The target is a MerR family transcriptional regulator from Actinomycetes, possibly just one domain of the full protein. The site is a mostly helical, arginine-rich surface with adjoining loops and strands, and the binder is an antibody Fv.

Target sequence: MRIGALSRETGVSPRLLRYYEEQGLLTSFREEGGHRRYGQDAPVVVRRIRTLLAAGLPTKVIRDVLPCASGSGEVLDACTLGHLRDRLAALEQQLTEIRTARDSLAALVAATEHAEQTAPLAGAA

Starting design: VH: EVKLVESGGGLVQPGGSLSLSCAASGFTFNKYMMTWVRQPPGKALEWLALILSIGGGTTTEYSASVKGRFTISRDNSQSILYLQMNALRAEDSATYYCTRGGLAYDDMEYWGQGTTLTVSS VL: DIQMTQSPASLSVSVGETVTITCRATKNDDEYVAWYQQKQGRSPQLLVYAADKLADGVPSRFSGSGSGTQFSLRINSLQSEDFGNYYCQHDGENSITFGGGTKLEIK

The two are predicted to dock like this:
Amino acid sequence: MRIGALSRETGVSPRLLRYYEEQGLLTSFREEGGHRRYGQDAPVVVRRIRTLLAAGLPTKVIRDVLPCASGSGEVLDACTLGHLRDRLAALEQQLTEIRTARDSLAALVAATEHAEQTAPLAGAA
Amino acid sequence: EVKLVESGGGLVQPGGSLSLSCAASGFTFNKYMMTWVRQPPGKALEWLALILSIGGGTTTEYSASVKGRFTISRDNSQSILYLQMNALRAEDSATYYCTRGGLAYDDMEYWGQGTTLTVSS
Amino acid sequence: DIQMTQSPASLSVSVGETVTITCRATKNDDEYVAWYQQKQGRSPQLLVYAADKLADGVPSRFSGSGSGTQFSLRINSLQSEDFGNYYCQHDGENSITFGGGTKLEIK
């Protein structure tokens, strides 16, 4: 299929499809006349790329895991589990760090509001 | 509600420089391709530059008419799109629009109200 | 780069008529066009994308068609609010190109 047809079938812009090709995630070949052509399974590959990007995997990692993905592109094979677990652990660590920062800021806001109630400085002067 | 507000337009001498900005709100800014399009008074639309989303590696592309003179950039933490314009010429006089691309297509789904640049001596 | 030739440059028509605006690309790059409406003193608004898909809130009297090198926008039963300028836009490799525009005026 050609790039326009792939774009319509997957709902992914031609520019993103070309970007995926540049990143080594999607393969095309050139027919006579220079037009890009994609294999019959290209829509499934595009859906896999979108699923992995939505999970926050970098393109380098996606390139390594795509050969072992299967199904409609929303369900991934067991061979991706190491990468998915690593990403999940990184996300959970980030959540912990963000929660700690939120709690510290909330404490600072509360302390500052209390100090203003007891000895407000003249902002109007 | 999706909102795009351009600013920074004005009067500039030939050879001068100017930076435009576009403040975006009402959507997740880093997920969308952004573009600049201009329209000289009474003339057709002309695409100038684009910058892809984070999912597209924030890759940039330029029209031949501005390549080497203009630089598109984005600040995803502040939701601001920029256009740095150098070596300005009289033919750069136009209304400049900030646009947001569609999620699934390279169309220009939302447009700002525009900011006007006049290049004259 | 791919050039887009939009025709006609202007039309003078009555409310209730049907109009067709065309855009022709100099090469077939297997990509599609979008169509925009711009009313006097206003920013453009997306009407049609991917050649034939209506943008949200666009009346069904608008329709797009075409592929390859030739694309059309059709407006059935023209309304008074449809007057203004219309532009096609083609997305090519390394460039985006607008047509020269079509001014639609009330007769």

Residues are numbered sequentially along each chain, not by an antibody scheme. All structures and binding effects here are predicted by computation, not measured in a laboratory.

## Variant 1

Light-chain Y32E is predicted to be beneficial and becomes the best design so far. The CDR-L1 tyrosine rests against target G4 and R8, whereas glutamate forms a salt bridge with R8. Pairing that charge seems to outweigh the lost packing and the hydrogen bonds that light-chain D30 and A50 give up.

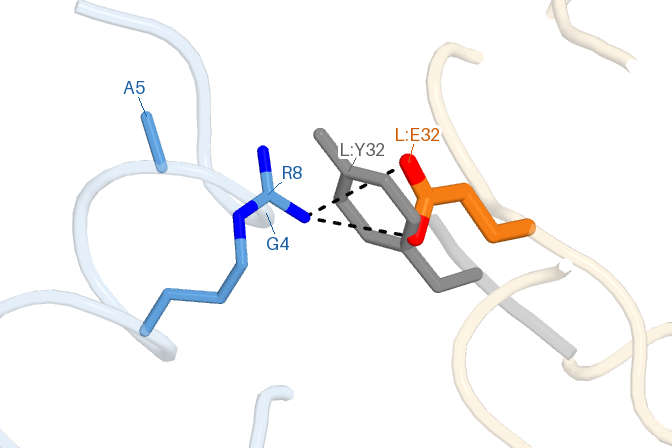
Light-chain Y32E beside target G4, A5 and R8, with the old side chain gray, the new one orange and target residues blue. These views use one predicted model apiece and draw its polar contacts as dashes; only those that persist from model to model count as bonds in the text.

## Variant 2

Heavy-chain D107N with light-chain E31Y is predicted to be neutral, so neither is kept. Heavy-chain position 107 has no steady target contact either way. The light-chain tyrosine replaces a salt bridge to target R18 with a hydrogen bond and lies against target I3, P14 and R18, perhaps an even trade.

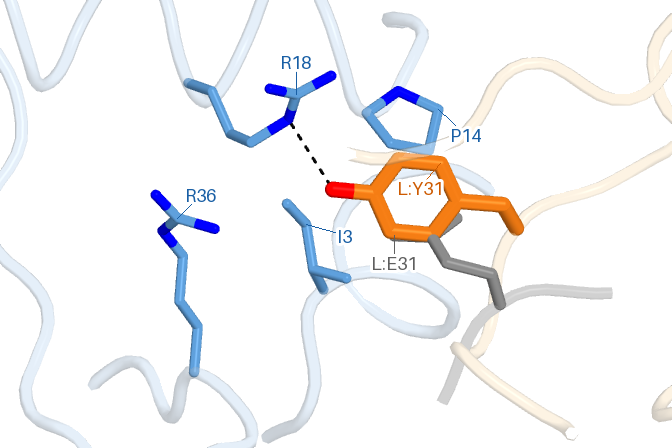
Light-chain E31Y with target I3, P14, R18 and R36.

## Variant 3

Heavy-chain M33E/A104S is inferior by the score and is dropped. Heavy-chain E33 only grazes target S13 and R15, forming no salt bridge. The serine stays against target G11 and adds a backbone hydrogen bond to target S7. An acid left unpaired at the interface may be the cost.

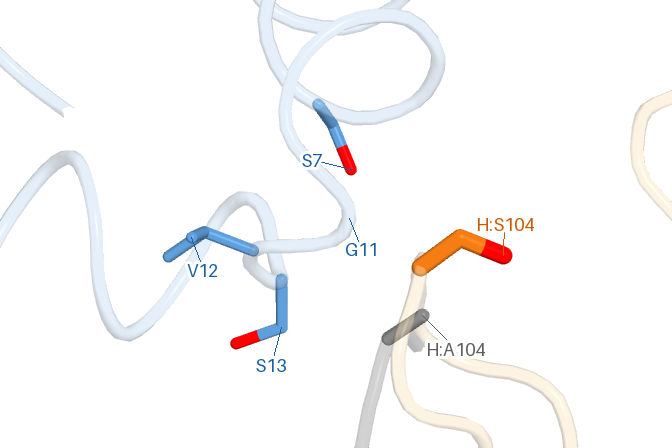
Heavy-chain A104S near target S7, G11, V12 and S13.

## Variant 4

Combining heavy-chain L52V with light-chain D29E/I96E is computed to be unfavorable. Light-chain E29 gains salt bridges to target R30 and R36, and light-chain E96 gains one to target R15. However, the shorter valine loses the leucine's packing against target R15 and Y19. The added charge pairs may not repay that loss, and all three mutations are discarded.

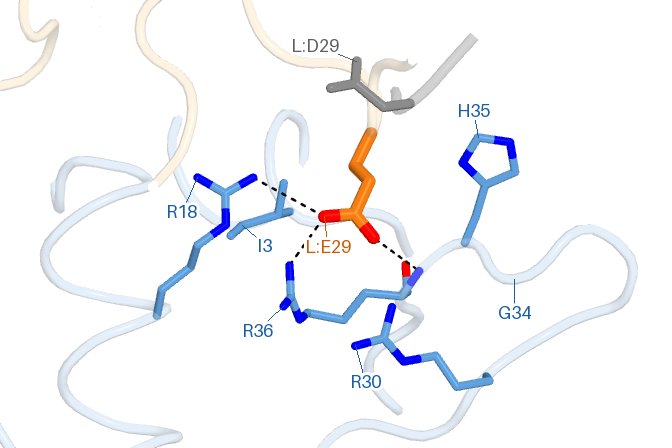
Light-chain D29E with target residues including R30, H35 and R36.

## Variant 5

Heavy-chain L52I with light-chain E31Y is superior by the score, and both are carried forward. Isoleucine retains the contacts with target R15 and Y19 that valine loses. Tyrosine again exchanges a salt bridge for a broad contact with target I3, P14 and R18. Since variant 2 has that tyrosine without a gain, the isoleucine or the pairing probably matters.

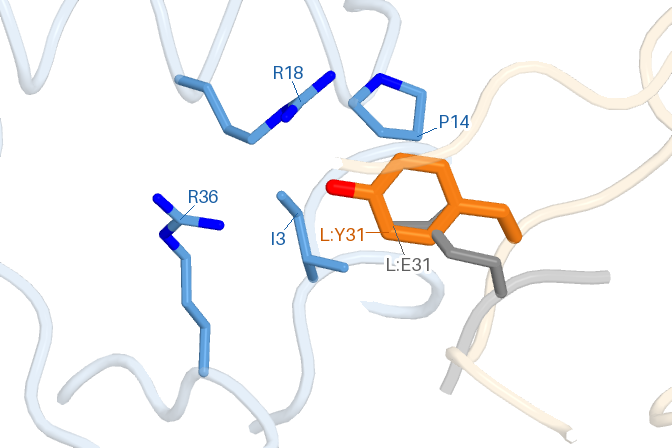
Light-chain E31Y beside target I3, P14, R18 and R36.

## Variant 6

Heavy-chain T58Y with light-chain D30S/E32Y is predicted to be strongly deleterious and is rejected. The complex cannot be modelled reliably, so its contacts are unknown. In the best design so far, light-chain D30 touches target R2 and G4, while light-chain E32 pairs with target R8. Removing both acids could hurt, as could a bulky tyrosine near target Y19 and Q23.

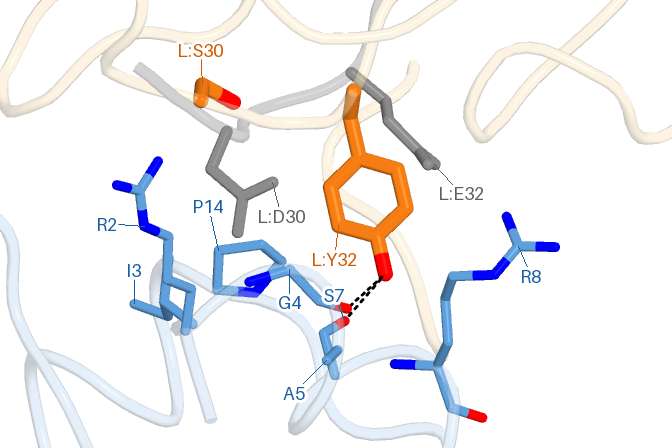
Light-chain D30S/E32Y with target residues including R2, G4 and R8.

## Variant 7

Heavy-chain G55P/G57L is far inferior by the score and is not kept. These CDR-H2 glycines hydrogen-bond through their backbones to target T59 and Y19, respectively. Those bonds vanish, as does the one from heavy-chain T59 to target E22, and the proline sits against target A54 instead. Proline lacks an amide hydrogen and restricts the backbone, so the loop probably changes shape.

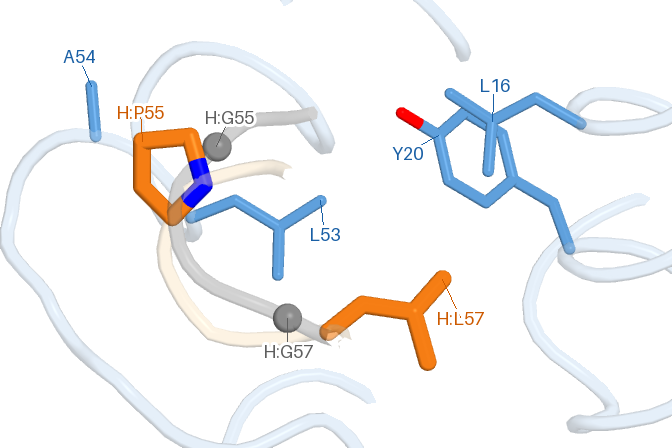
Heavy-chain G55P/G57L near target L16, Y20, L53 and A54, with the old binder laid onto the new pose.

## Variant 8

Heavy-chain G55A plus light-chain Y31L/S95D is computed to be highly unfavorable and is set aside. No trustworthy binding geometry emerges. The mutations replace the glycine bonded to target T59, remove the ring covering target I3, P14 and R18, and put an acid near target R15. Their effects cannot be separated.

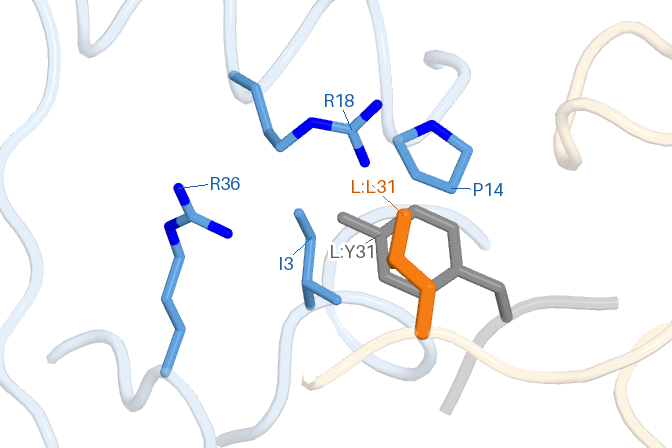
Light-chain Y31L with target I3, P14, R18 and R36.

## Variant 9

With heavy-chain G55L and light-chain D91R/G92A, the design is far inferior by the score, and nothing is retained. Again its placement is uncertain. Light-chain D91 normally pairs with target R15, so an arginine there would be expected to repel it. Both glycines also supply backbone hydrogen bonds, the heavy-chain one to target T59 and the light-chain one to target R15 and R18.

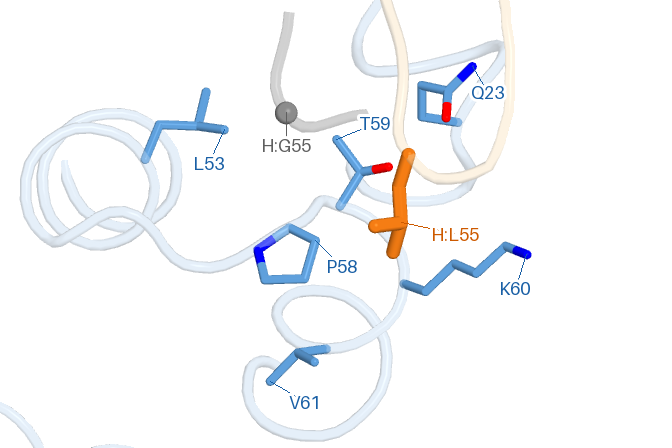
Heavy-chain G55L laid onto the earlier design's pose, near target residues including L53, P58 and T59.

## Variant 10

Heavy-chain G57A is predicted to be neutral and is not adopted. Alanine preserves the backbone hydrogen bond to target Y19 and adds contact with target Q23. There seems to be room for a methyl group, but little to gain from it.

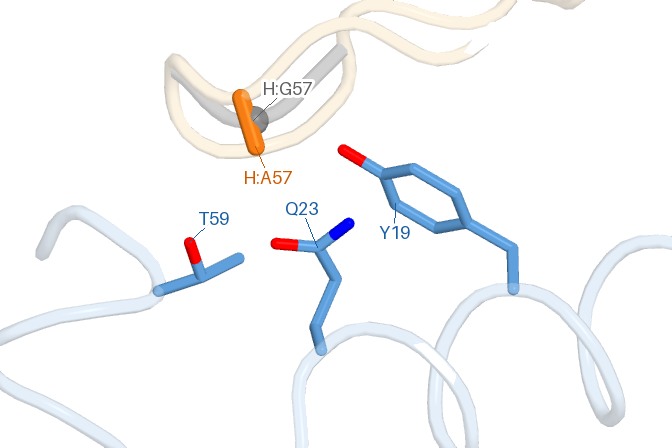
Heavy-chain G57A with target Y19, Q23 and T59.

## Variant 11

Heavy-chain T59L with light-chain D29A/Y31Q is computed to be unfavorable and is dropped. Leucine still meets target Y19 but has no hydroxyl to bond with target E22. Glutamine loses the tyrosine's packing against target I3, P14 and R18, and heavy-chain G55 and G57 lose backbone bonds. These losses look more important than light-chain D29's glancing contact with target H35.

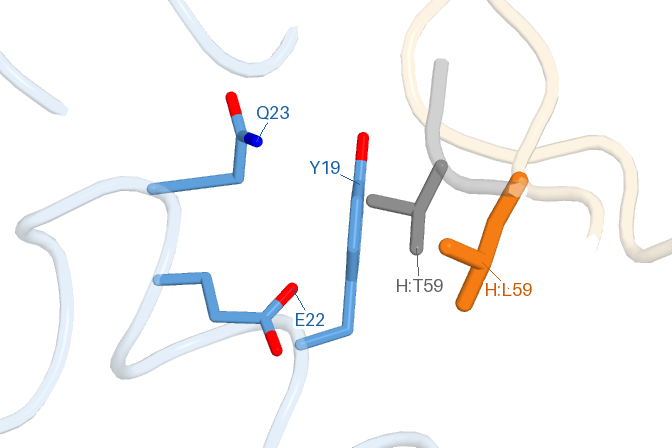
Heavy-chain T59L beside target Y19, E22 and Q23.

## Variant 12

Heavy-chain G57R/A104S is predicted to be deleterious, leaving the best design so far unchanged. Arginine keeps the backbone bond to target Y19 and reaches target Q23. Serine loses the alanine's backbone bond to target S13 and only brushes that loop. Extra positive charge may suit this basic target poorly, though the contacts show no direct repulsion.

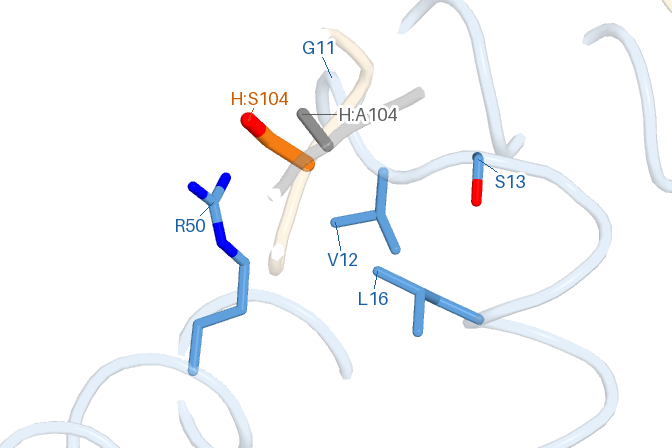
Heavy-chain A104S with target G11, V12, S13, L16 and R50.

## Variant 13

On its own, heavy-chain A104S is about level by the score and is not kept. Serine bonds to the backbone of target G11, while heavy-chain L103 takes over the backbone bond to target S13. This implicates heavy-chain G57R, alone or with the serine, in variant 12. More tentatively, it points to heavy-chain M33E in variant 3.

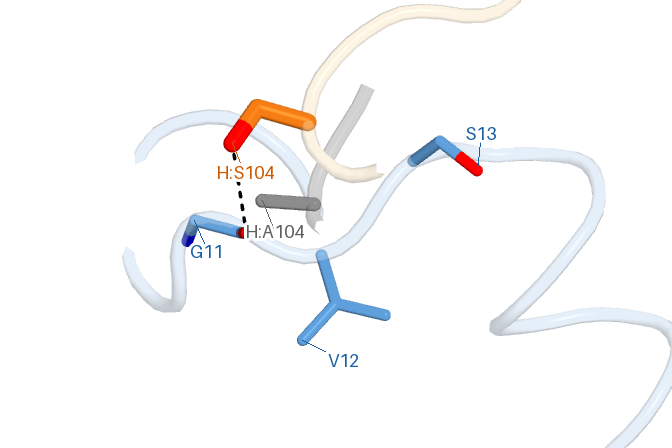
Heavy-chain A104S beside target G11, V12 and S13.

## Variant 14

Heavy-chain D107N alone is predicted to be neutral, so the aspartate stays. Neither side chain holds a lasting contact with the target, which probably explains why the charge matters little. Heavy-chain Y105 loses contact with target G11 at no evident cost.

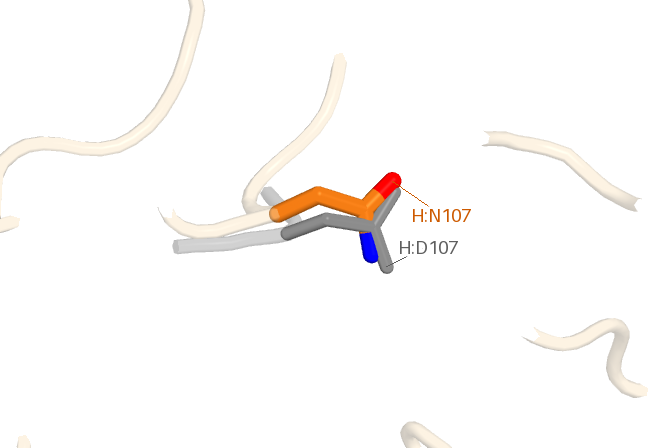
Heavy-chain D107N, with no target residue close enough to draw.

## Variant 15

Heavy-chain I52L/S53V with light-chain Y31F is inferior by the score and is discarded. Leucine keeps contact with target R15 but shifts from target Y19 to L16, while heavy-chain I54 and G55 lose backbone bonds to target Y19 and T59. Phenylalanine retains only target I3 among the tyrosine's partners. Either loosened patch could account for the result.

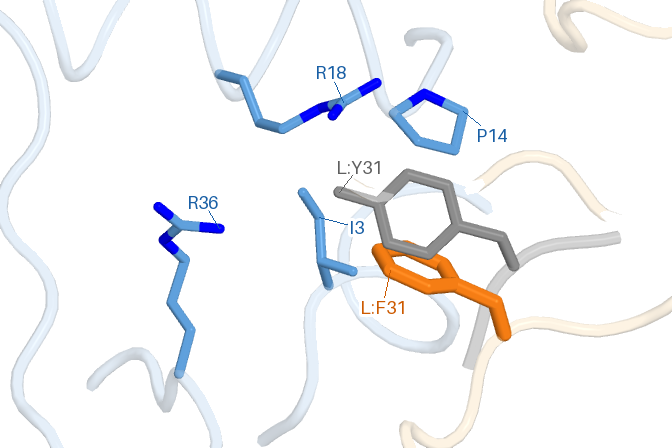
Light-chain Y31F with target I3, P14, R18 and R36.

## Variant 16

Heavy-chain S53W/I54F is computed to be strongly unfavorable and is rejected. Tryptophan finds no stable partner, where serine lightly touches target Y19. Phenylalanine lies against target L16, Y19 and T59 instead of L53, and the backbone bonds from heavy-chain positions 54, 55 and 57 disappear. Together, the two rings probably push CDR-H2 out of register.

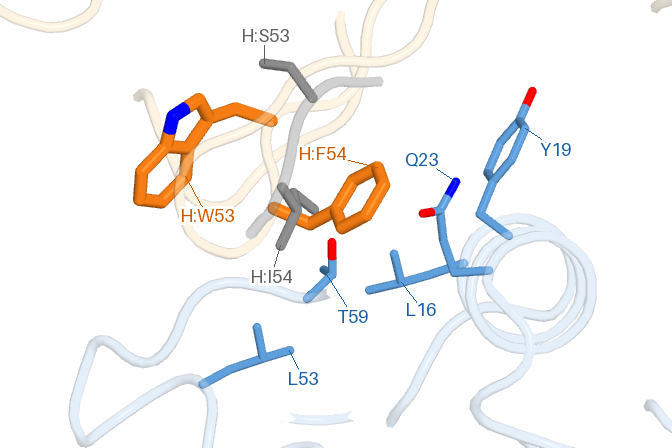
Heavy-chain S53W/I54F near target L16, Y19, Q23, L53 and T59.

## Variant 17

Heavy-chain I54Y with light-chain G92L/S95T is predicted to be beneficial, and all three are kept. Tyrosine preserves the isoleucine's backbone bond to target Y19 and its contact with target L53, so a ring can fit here. Leucine trades the glycine's backbone bonds to target R15 and R18 for packing against target I3 and P14. Threonine, like serine, only skims target R15. The new nonpolar contact is a plausible source of the gain, but no mutation is tested alone.

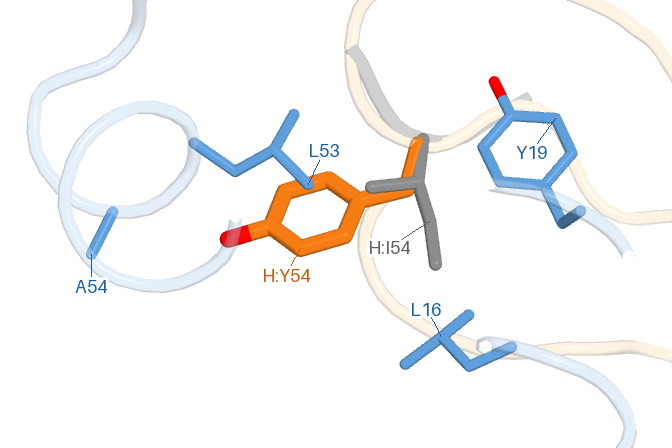
Heavy-chain I54Y with target L16, Y19, L53 and A54.

## What the target favors

The best design overall is variant 17: VH: EVKLVESGGGLVQPGGSLSLSCAASGFTFNKYMMTWVRQPPGKALEWLALIISYGGGTTTEYSASVKGRFTISRDNSQSILYLQMNALRAEDSATYYCTRGGLAYDDMEYWGQGTTLTVSS VL: DIQMTQSPASLSVSVGETVTITCRATKNDDYEVAWYQQKQGRSPQLLVYAADKLADGVPSRFSGSGSGTQFSLRINSLQSEDFGNYYCQHDLENTITFGGGTKLEIK

It carries heavy-chain L52I/I54Y and light-chain E31Y/Y32E/G92L/S95T. It is far superior to the start by the score, although its interface is predicted with only moderate confidence.

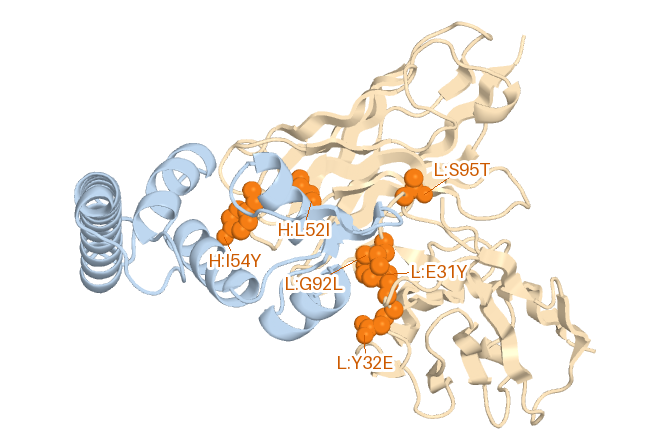
The whole final complex, with the target pale blue, the binder pale orange and side chains that differ from the start as orange spheres.

The predictions favor acids placed to meet particular arginines. Light-chain D30 and E32 pair with target R8, light-chain D91 with target R15, light-chain E93 with target R36, and heavy-chain E61 with target R15 and R18. Only light-chain Y32E shows a predicted benefit in isolation.

They also favor close packing beside those charges: light-chain Y31 and L92 over the target's I3 and P14 patch, heavy-chain I52 against target R15, L16 and Y19, and heavy-chain Y54 against target L53. Hydrogen bonds complete the modelled interface, from heavy-chain L103 and D106 to target S13, from the heavy-chain T59 hydroxyl to target E22, and from the CDR-H2 backbone to target Y19 and T59.

Glycine looks safest at heavy-chain position 55, since every replacement fares far worse, though always alongside other mutations. The predictions likewise discourage crowding CDR-H2 with adjacent large rings, removing or reversing the acids facing target R8 and R15, and adding salt bridges while giving up existing packing.